A nanobody against the addiction module toxin RelE

The target was the addiction module toxin RelE from Rhodospirillales: MQVVATRRYDRQARKLLTAEERARAELEIAAAPEAWPVIPGTGGARKARAGRGGRGKSGGARIIYFAMTARGLLILLYAYAKGKKENLSDAEKKELREIVKAIQAQG

The starting nanobody, numbered sequentially rather than by an antibody scheme, was: EVQLVESGGGLVQAGESLRLSCAASGSTSGIDLRGWYRQPPGKQREGVAAISSGGSTYYAESVKGRFAISKANAKNTVYLQMNSLRPEDTAVYYCKVFRRFKFYWGQGTQVTVSS

All structures and binding effects described here were predicted by computation, not measured.

1. The mutant combining Ile31 to Leu and Tyr58 to Ser was predicted to bind far less avidly than the starting design, the first incumbent. In the binder's CDR2, Tyr58 had rested against target Val3, Ala5 and Glu26 and hydrogen-bonded to Arg22 and Glu26, whereas Ile31 in CDR1 only grazed target Arg7. The mutant could not be placed reliably. Losing the tyrosine seemed the likelier cause, but neither mutation was isolated.

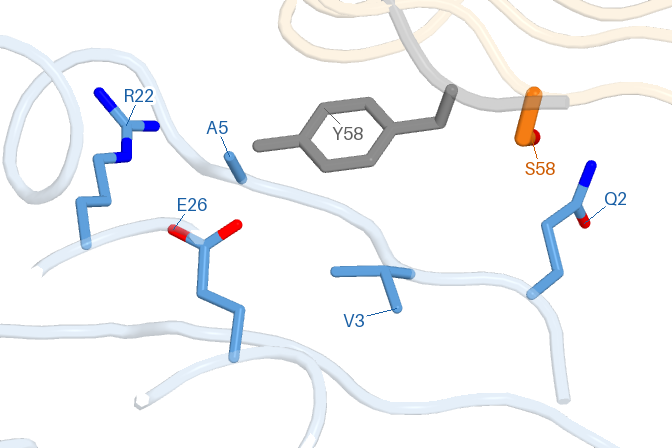
Tyr58 to Ser, with the old side chain gray, the new one orange, and target Val3, Ala5, Arg22 and Glu26 blue. The close-ups each come from a single predicted structure, whose polar contacts are dashed; only those that persist from model to model count as bonds in the text.

2. As for Ala50 to Leu in CDR2, the binder ended up with far worse predicted binding. Alanine had made no lasting target contact and the mutant had no dependable pose, so the contacts left this loss unexplained.

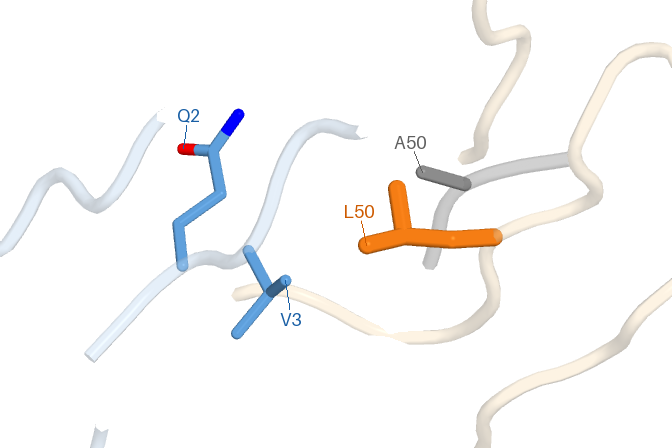
Ala50 to Leu, with target Gln2 and Val3.

3. Here Ser52 to Asp and Phe98 to Asp were examined together. Modelled binding was greatly diminished, and no clear binding mode emerged. Binder Ser52 in CDR2 had hydrogen-bonded to target Asp10, and Phe98 in CDR3 had lain against target Val4. Either new carboxylate could have been responsible, one by facing a like charge and the other by replacing a nonpolar contact.

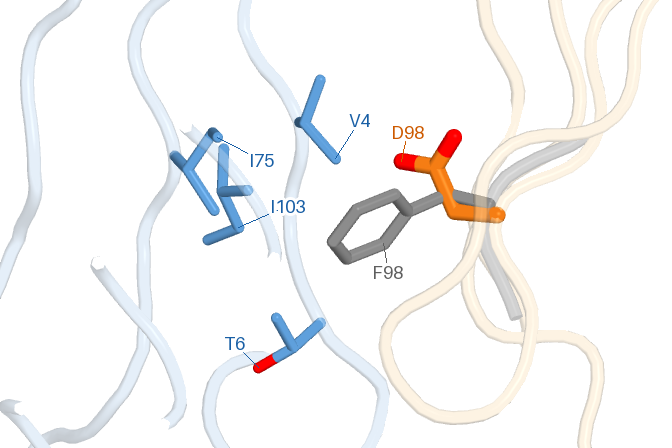
Phe98 to Asp, laid onto the earlier design's pose, with target Val4, Ile75 and Ile103.

4. It was Tyr58 to Arg with Phe101 to Leu that came next: computed binding worsened sharply. The binder gave up the ring that met target Val3, Ala5 and Glu26, along with a CDR3 ring that met Ile99 and Ile103 on a target helix. Arginine might in principle have paired with Glu26, but no trustworthy complex supported this.

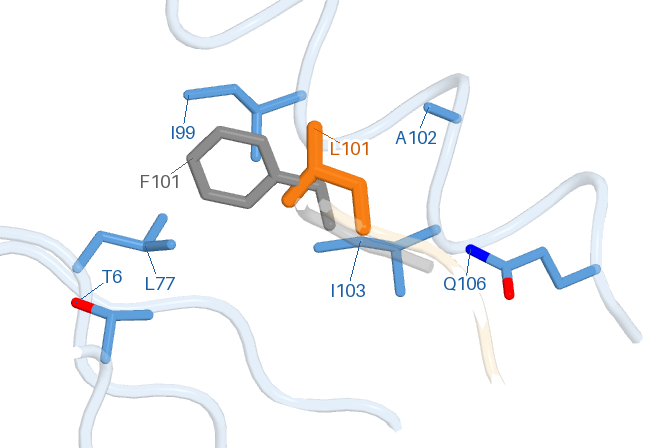
Phe101 to Leu, with target Ile99, Ala102 and Ile103.

5. The Tyr58 to Trp variant, set against the incumbent, was a far weaker binder in the prediction, and its placement was uncertain. Tryptophan is aromatic but bulkier, and lacks the hydroxyl suited to target Arg22 and Glu26. Aromatic character alone was apparently insufficient here.

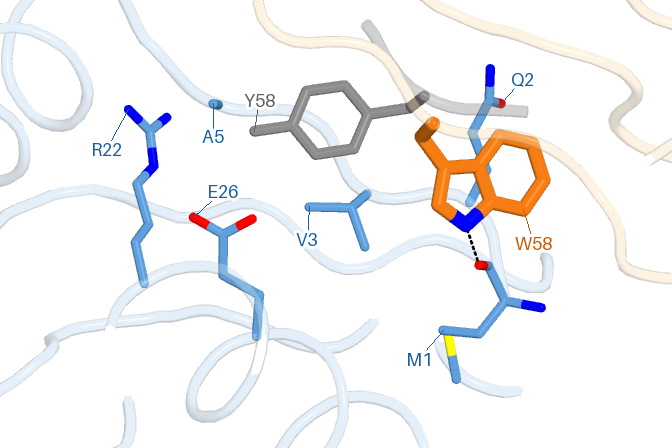
Tyr58 to Trp, with target Val3, Ala5, Arg22 and Glu26.

6. The Ser53 to Leu mutant was expected to bind much less avidly than the incumbent. This CDR2 serine had sat against target Arg7. A larger, nonpolar side chain may have crowded the arginine, although there was no reliable pose in which to check.

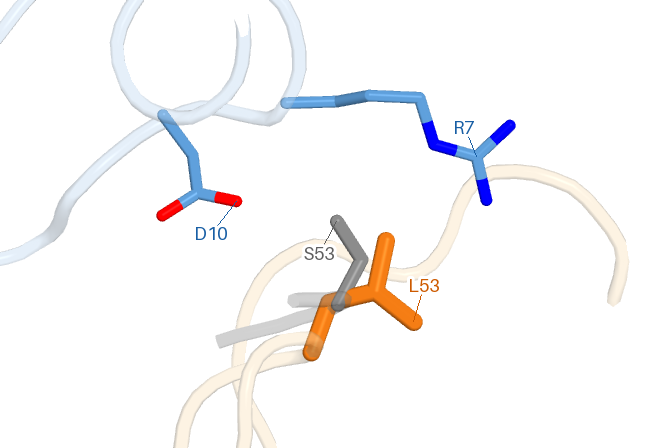
Ser53 to Leu, with target Arg7 and Asp10.

7. As for Ile31 to Phe with Ser56 to Thr, the nanobody ended up binding far worse in the model, with no settled orientation. Binder Ile31 had only brushed target Arg7, and Ser56 in CDR2 had brushed target Asp10 and Arg22. Such faint contacts did not account for the loss.

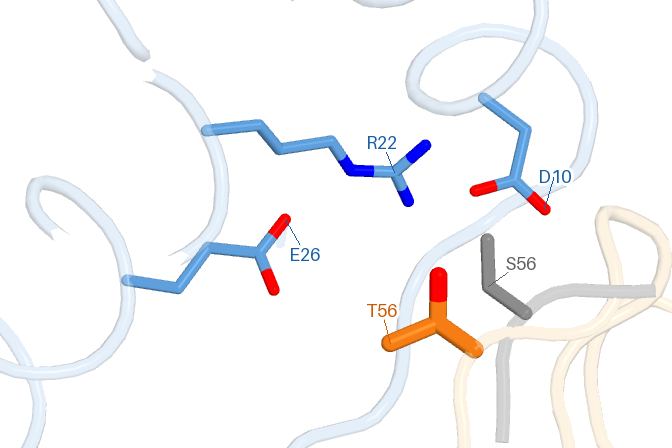
Ser56 to Thr, with target Asp10, Arg22 and Glu26.

8. Here Phe101 to Leu was examined alone. Predicted binding was greatly diminished, and the complex was poorly defined. Leucine is hydrophobic, yet it apparently could not stand in for the ring against target Ile99 and Ile103 in this background. This mutation could therefore have sufficed for the loss in mutant 4, leaving the effect of Arg58 unresolved.

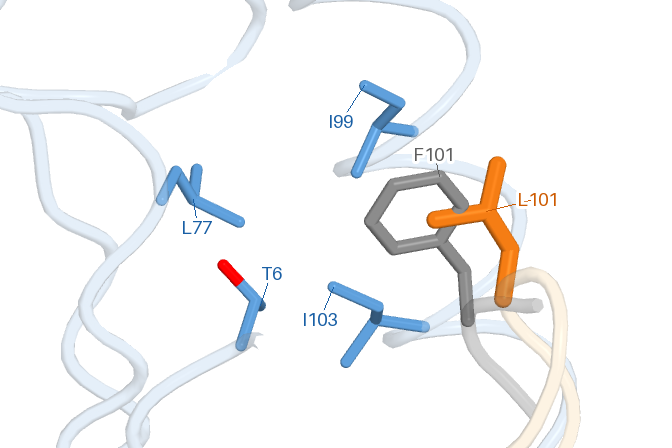
Phe101 to Leu, with target Leu77, Ile99 and Ile103.

9. It was Ser53 to Gly whose consequences were computed next: binding worsened severely, and no credible pose remained. Glycine removed the side chain that had met target Arg7 and may have loosened CDR2. Together with the leucine result, this suggested a need for a small, polar side chain.

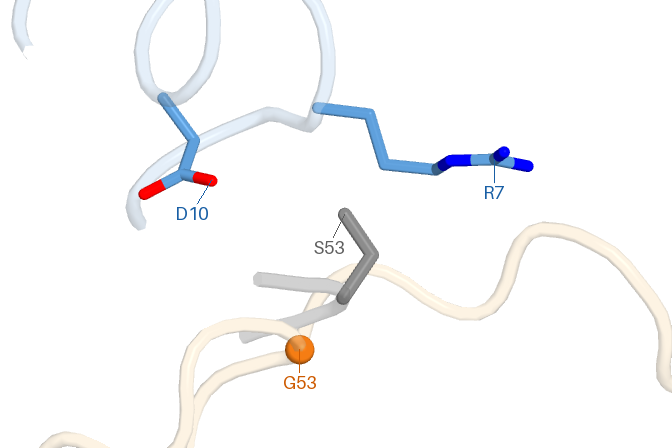
Ser53 to Gly, with target Arg7 and Asp10.

10. The variant carrying Phe98 to Leu and Phe103 to Ile was predicted to be a much weaker binder than the incumbent. Both CDR3 rings had pressed on target Val4, and Phe103 had also touched target Leu73 and Gln106, hydrogen-bonding to the latter through its backbone. Smaller aliphatic side chains may have covered this patch poorly, but the mutant's pose was uncertain and the two effects were inseparable.

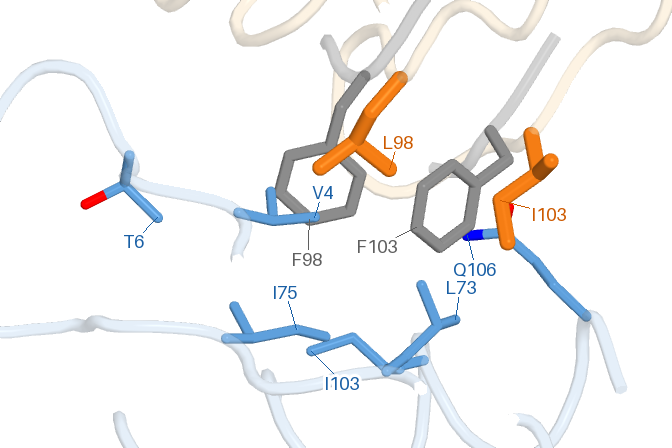
Phe98 to Leu and Phe103 to Ile, with target Val4, Leu73, Ile75 and Gln106.

11. The Phe101 to Tyr mutant was predicted to bind more avidly than the incumbent, and replaced it. Tyrosine kept the ring against target Ile99 and Ile103, while binder Ser53 lost its packing with target Arg7, as did Tyr58 with target Ala5. The added hydroxyl had no evident partner, so the contacts did not explain the gain.

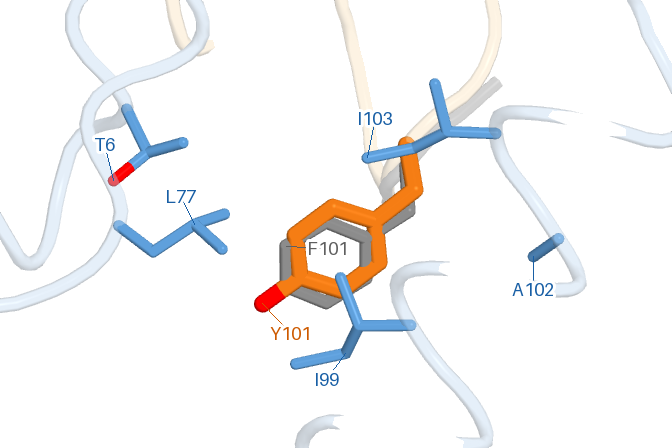
Phe101 to Tyr, with target Thr6, Ile99 and Ile103.

12. As for Lys96 to Tyr, the binder ended up with far poorer computed binding. In the incumbent, this CDR3 lysine had hydrogen-bonded to target Gln2. A rigid ring probably could not reproduce the reach of the flexible amine, though the mutant's own contacts could not be established.

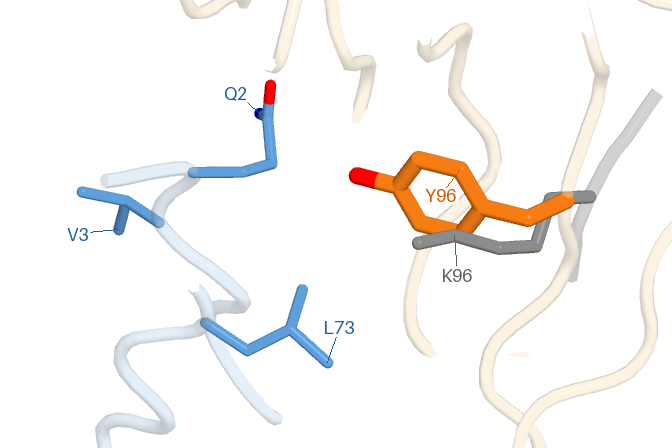
Lys96 to Tyr, with target Gln2, Val3 and Leu73.

13. Here Ser56 to Asn and Tyr58 to Gly were examined. Expected binding was greatly diminished, with no convincing arrangement of the two chains. Both original residues had hydrogen-bonded to target Arg22, and Tyr58 had also engaged target Val3 and Glu26. The result agreed with the other losses on replacing Tyr58, although Asn56 may have contributed.

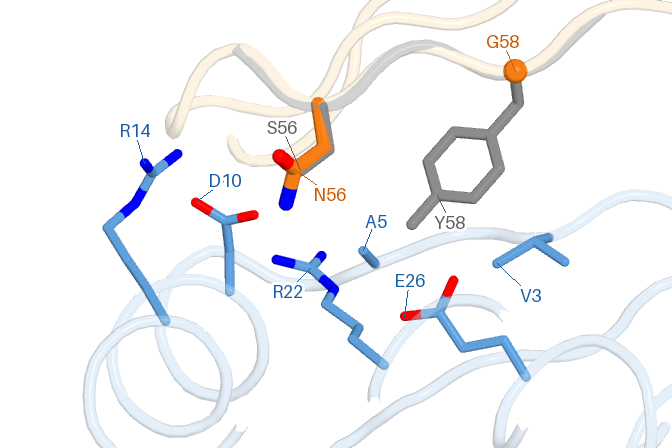
Ser56 to Asn and Tyr58 to Gly, laid onto the earlier design's pose, with target Val3, Asp10, Arg22 and Glu26.

14. It was Ser53 to Met that followed: predicted binding worsened steeply, and the pose became doubtful. The serine now only skimmed target Arg7 and Asp10, yet methionine fared as leucine and glycine had. Serine may have mattered more for local fit or loop shape than for direct contact.

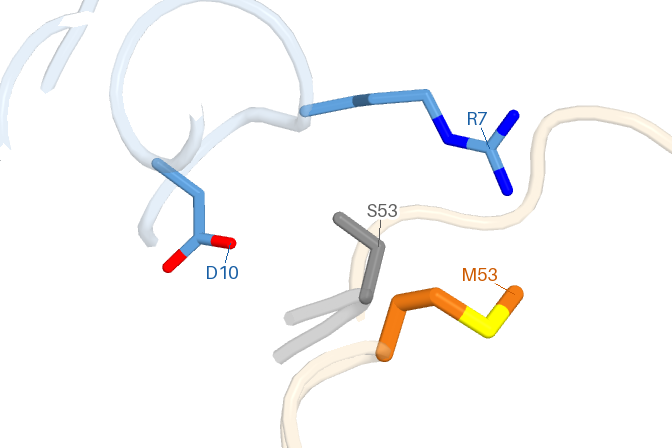
Ser53 to Met, with target Arg7 and Asp10.

15. The Ser52 to Thr variant was a stronger predicted binder than the incumbent and was carried forward. Threonine retained the hydrogen bond to target Asp10 and added packing against it, plausibly through its extra methyl group. Nearby, binder Ser53 and Ser56 gained hydrogen bonds to target Arg7 and Asp10, respectively, and Tyr58 regained target Ala5, while the backbone of binder Gly54 lost its bond to Asp10.

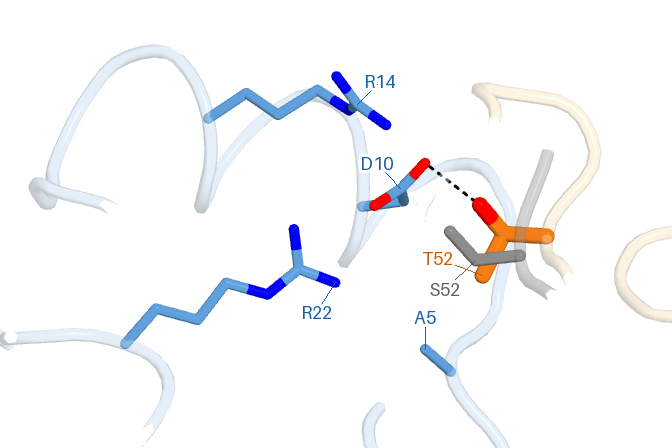
Ser52 to Thr, with target Ala5, Asp10 and Arg14.

16. The Leu33 to Gln mutant was expected to bind more avidly, and became the incumbent. This CDR1 leucine had simply leaned on target Val4. Glutamine preserved that contact and hydrogen-bonded to the backbone of target Val3 and Ala5. An amide can both donate and accept hydrogen bonds, which suits an exposed strand edge and probably explained the gain. Elsewhere, binder Ser53 exchanged its bond to target Arg7 for packing, and Phe103 lost its packing with target Gln106.

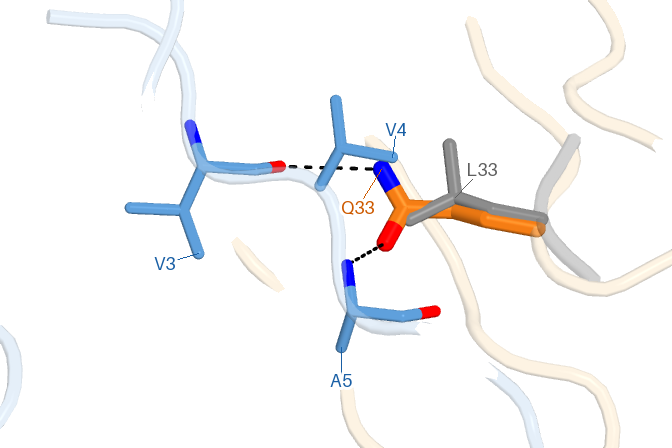
Leu33 to Gln, with target Val3, Val4 and Ala5.

17. As for Thr52 to Arg, the nanobody ended up binding about as well as before in the model, and threonine stayed. Arginine lay against target Ala5 and Asp10 and formed a salt bridge with Glu26, but gave up threonine's hydrogen bond to Asp10. Binder Ser53, Tyr101 and Phe103 gained contacts, whereas Gly54 lost a hydrogen bond to target Arg14 and Ser56 lost those to target Asp10 and Arg22. The gains and losses appeared to cancel.

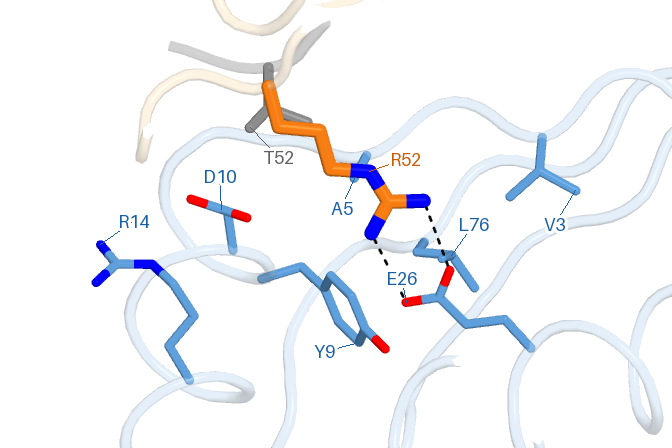
Thr52 to Arg, with target Ala5, Asp10 and Glu26.

18. Here Gly30 to Lys and Ser56 to Tyr were examined. Predicted binding was enhanced, and both mutations were kept. In CDR1, Lys30 lay against target Arg7, which glycine had scarcely reached, while binder Ser53 lost its packing there. Tyr56 traded serine's hydrogen bonds to target Asp10, Arg14 and Arg22 for packing against Arg22. Broad contact with arginine side chains may have outweighed bonds for which water competes, but neither mutation could be credited alone.

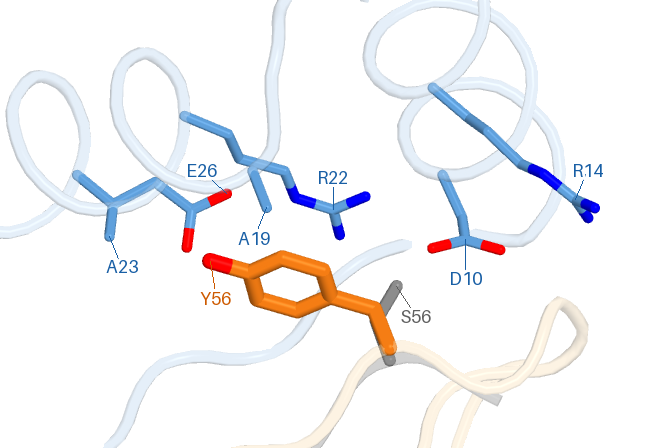
Ser56 to Tyr, with target Asp10, Arg14 and Arg22.

19. It was Tyr101 to Ser whose consequences were modelled here: binding held at about the same level, and the incumbent remained. Tyrosine had covered target Ile99 and Ile103 and made a backbone hydrogen bond to Gln106, whereas serine only grazed Ile99, Ala102 and Ile103. Binder Lys102 lost its packing with Gln106, but Phe98 gained contact with Ile103, perhaps in compensation. The contrast with the earlier leucine may have reflected an interface since reinforced elsewhere.

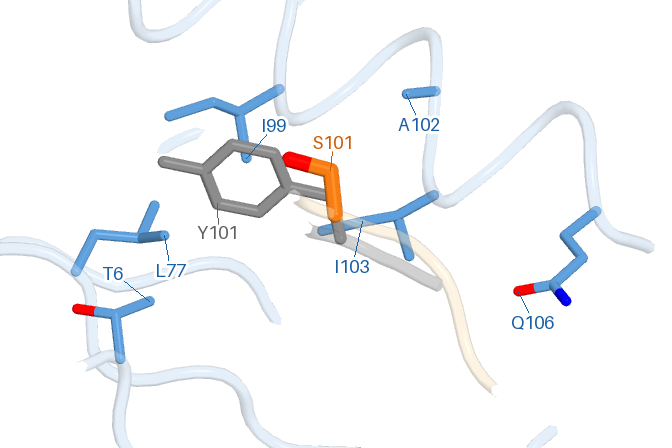
Tyr101 to Ser, with target Ile99, Ala102, Ile103 and Gln106.

The best design overall was mutant 18, predicted to bind far better than the starting nanobody, with a confidently modelled interface. It carried Gly30 to Lys, Leu33 to Gln, Ser52 to Thr, Ser56 to Tyr and Phe101 to Tyr: EVQLVESGGGLVQAGESLRLSCAASGSTSKIDQRGWYRQPPGKQREGVAAITSGGYTYYAESVKGRFAISKANAKNTVYLQMNSLRPEDTAVYYCKVFRRYKFYWGQGTQVTVSS

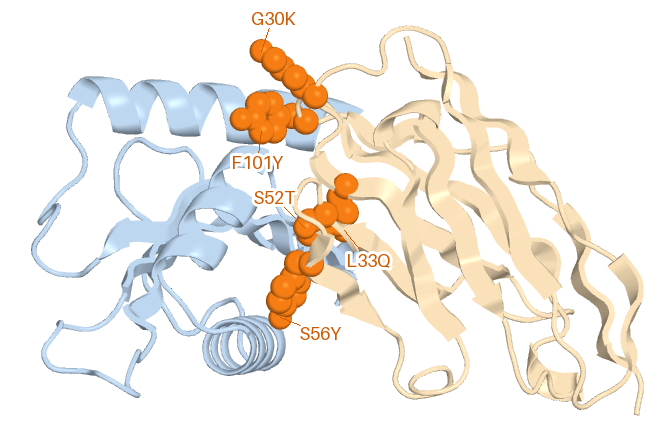
The whole final complex, with the target pale blue, the binder pale orange and the side chains that differ from the start as orange spheres.

Along the target strand from Gln2 to Ala5, the predictions favored a binder offering both hydrogen bonds and aromatic packing: an amide at position 33 for the backbone, Tyr37 for target Gln2, Phe98 and Phe103 around target Val4, and Tyr58 spanning target Val3 and Glu26. Near target Arg7 and Asp10, where binder Asp32 and Gly54 also made hydrogen bonds, they favored serine at 53 and threonine at 52, with arginine an equal alternative at 52. Lys30 and Tyr56 were favored as a pair, against target Arg7 and Arg22. Tyrosine at 101 suited target Ile99 and Ile103, although serine served about as well in the improved binder.

The predictions argued against replacing binder Tyr58 or Ser53, and against leucine at 50, tyrosine at 96 and, in the starting background, leucine at 101. Replacements of Ile31, Phe98 or Phe103, and an acid at 52 facing target Asp10, were also disfavored, though each was seen only alongside another mutation.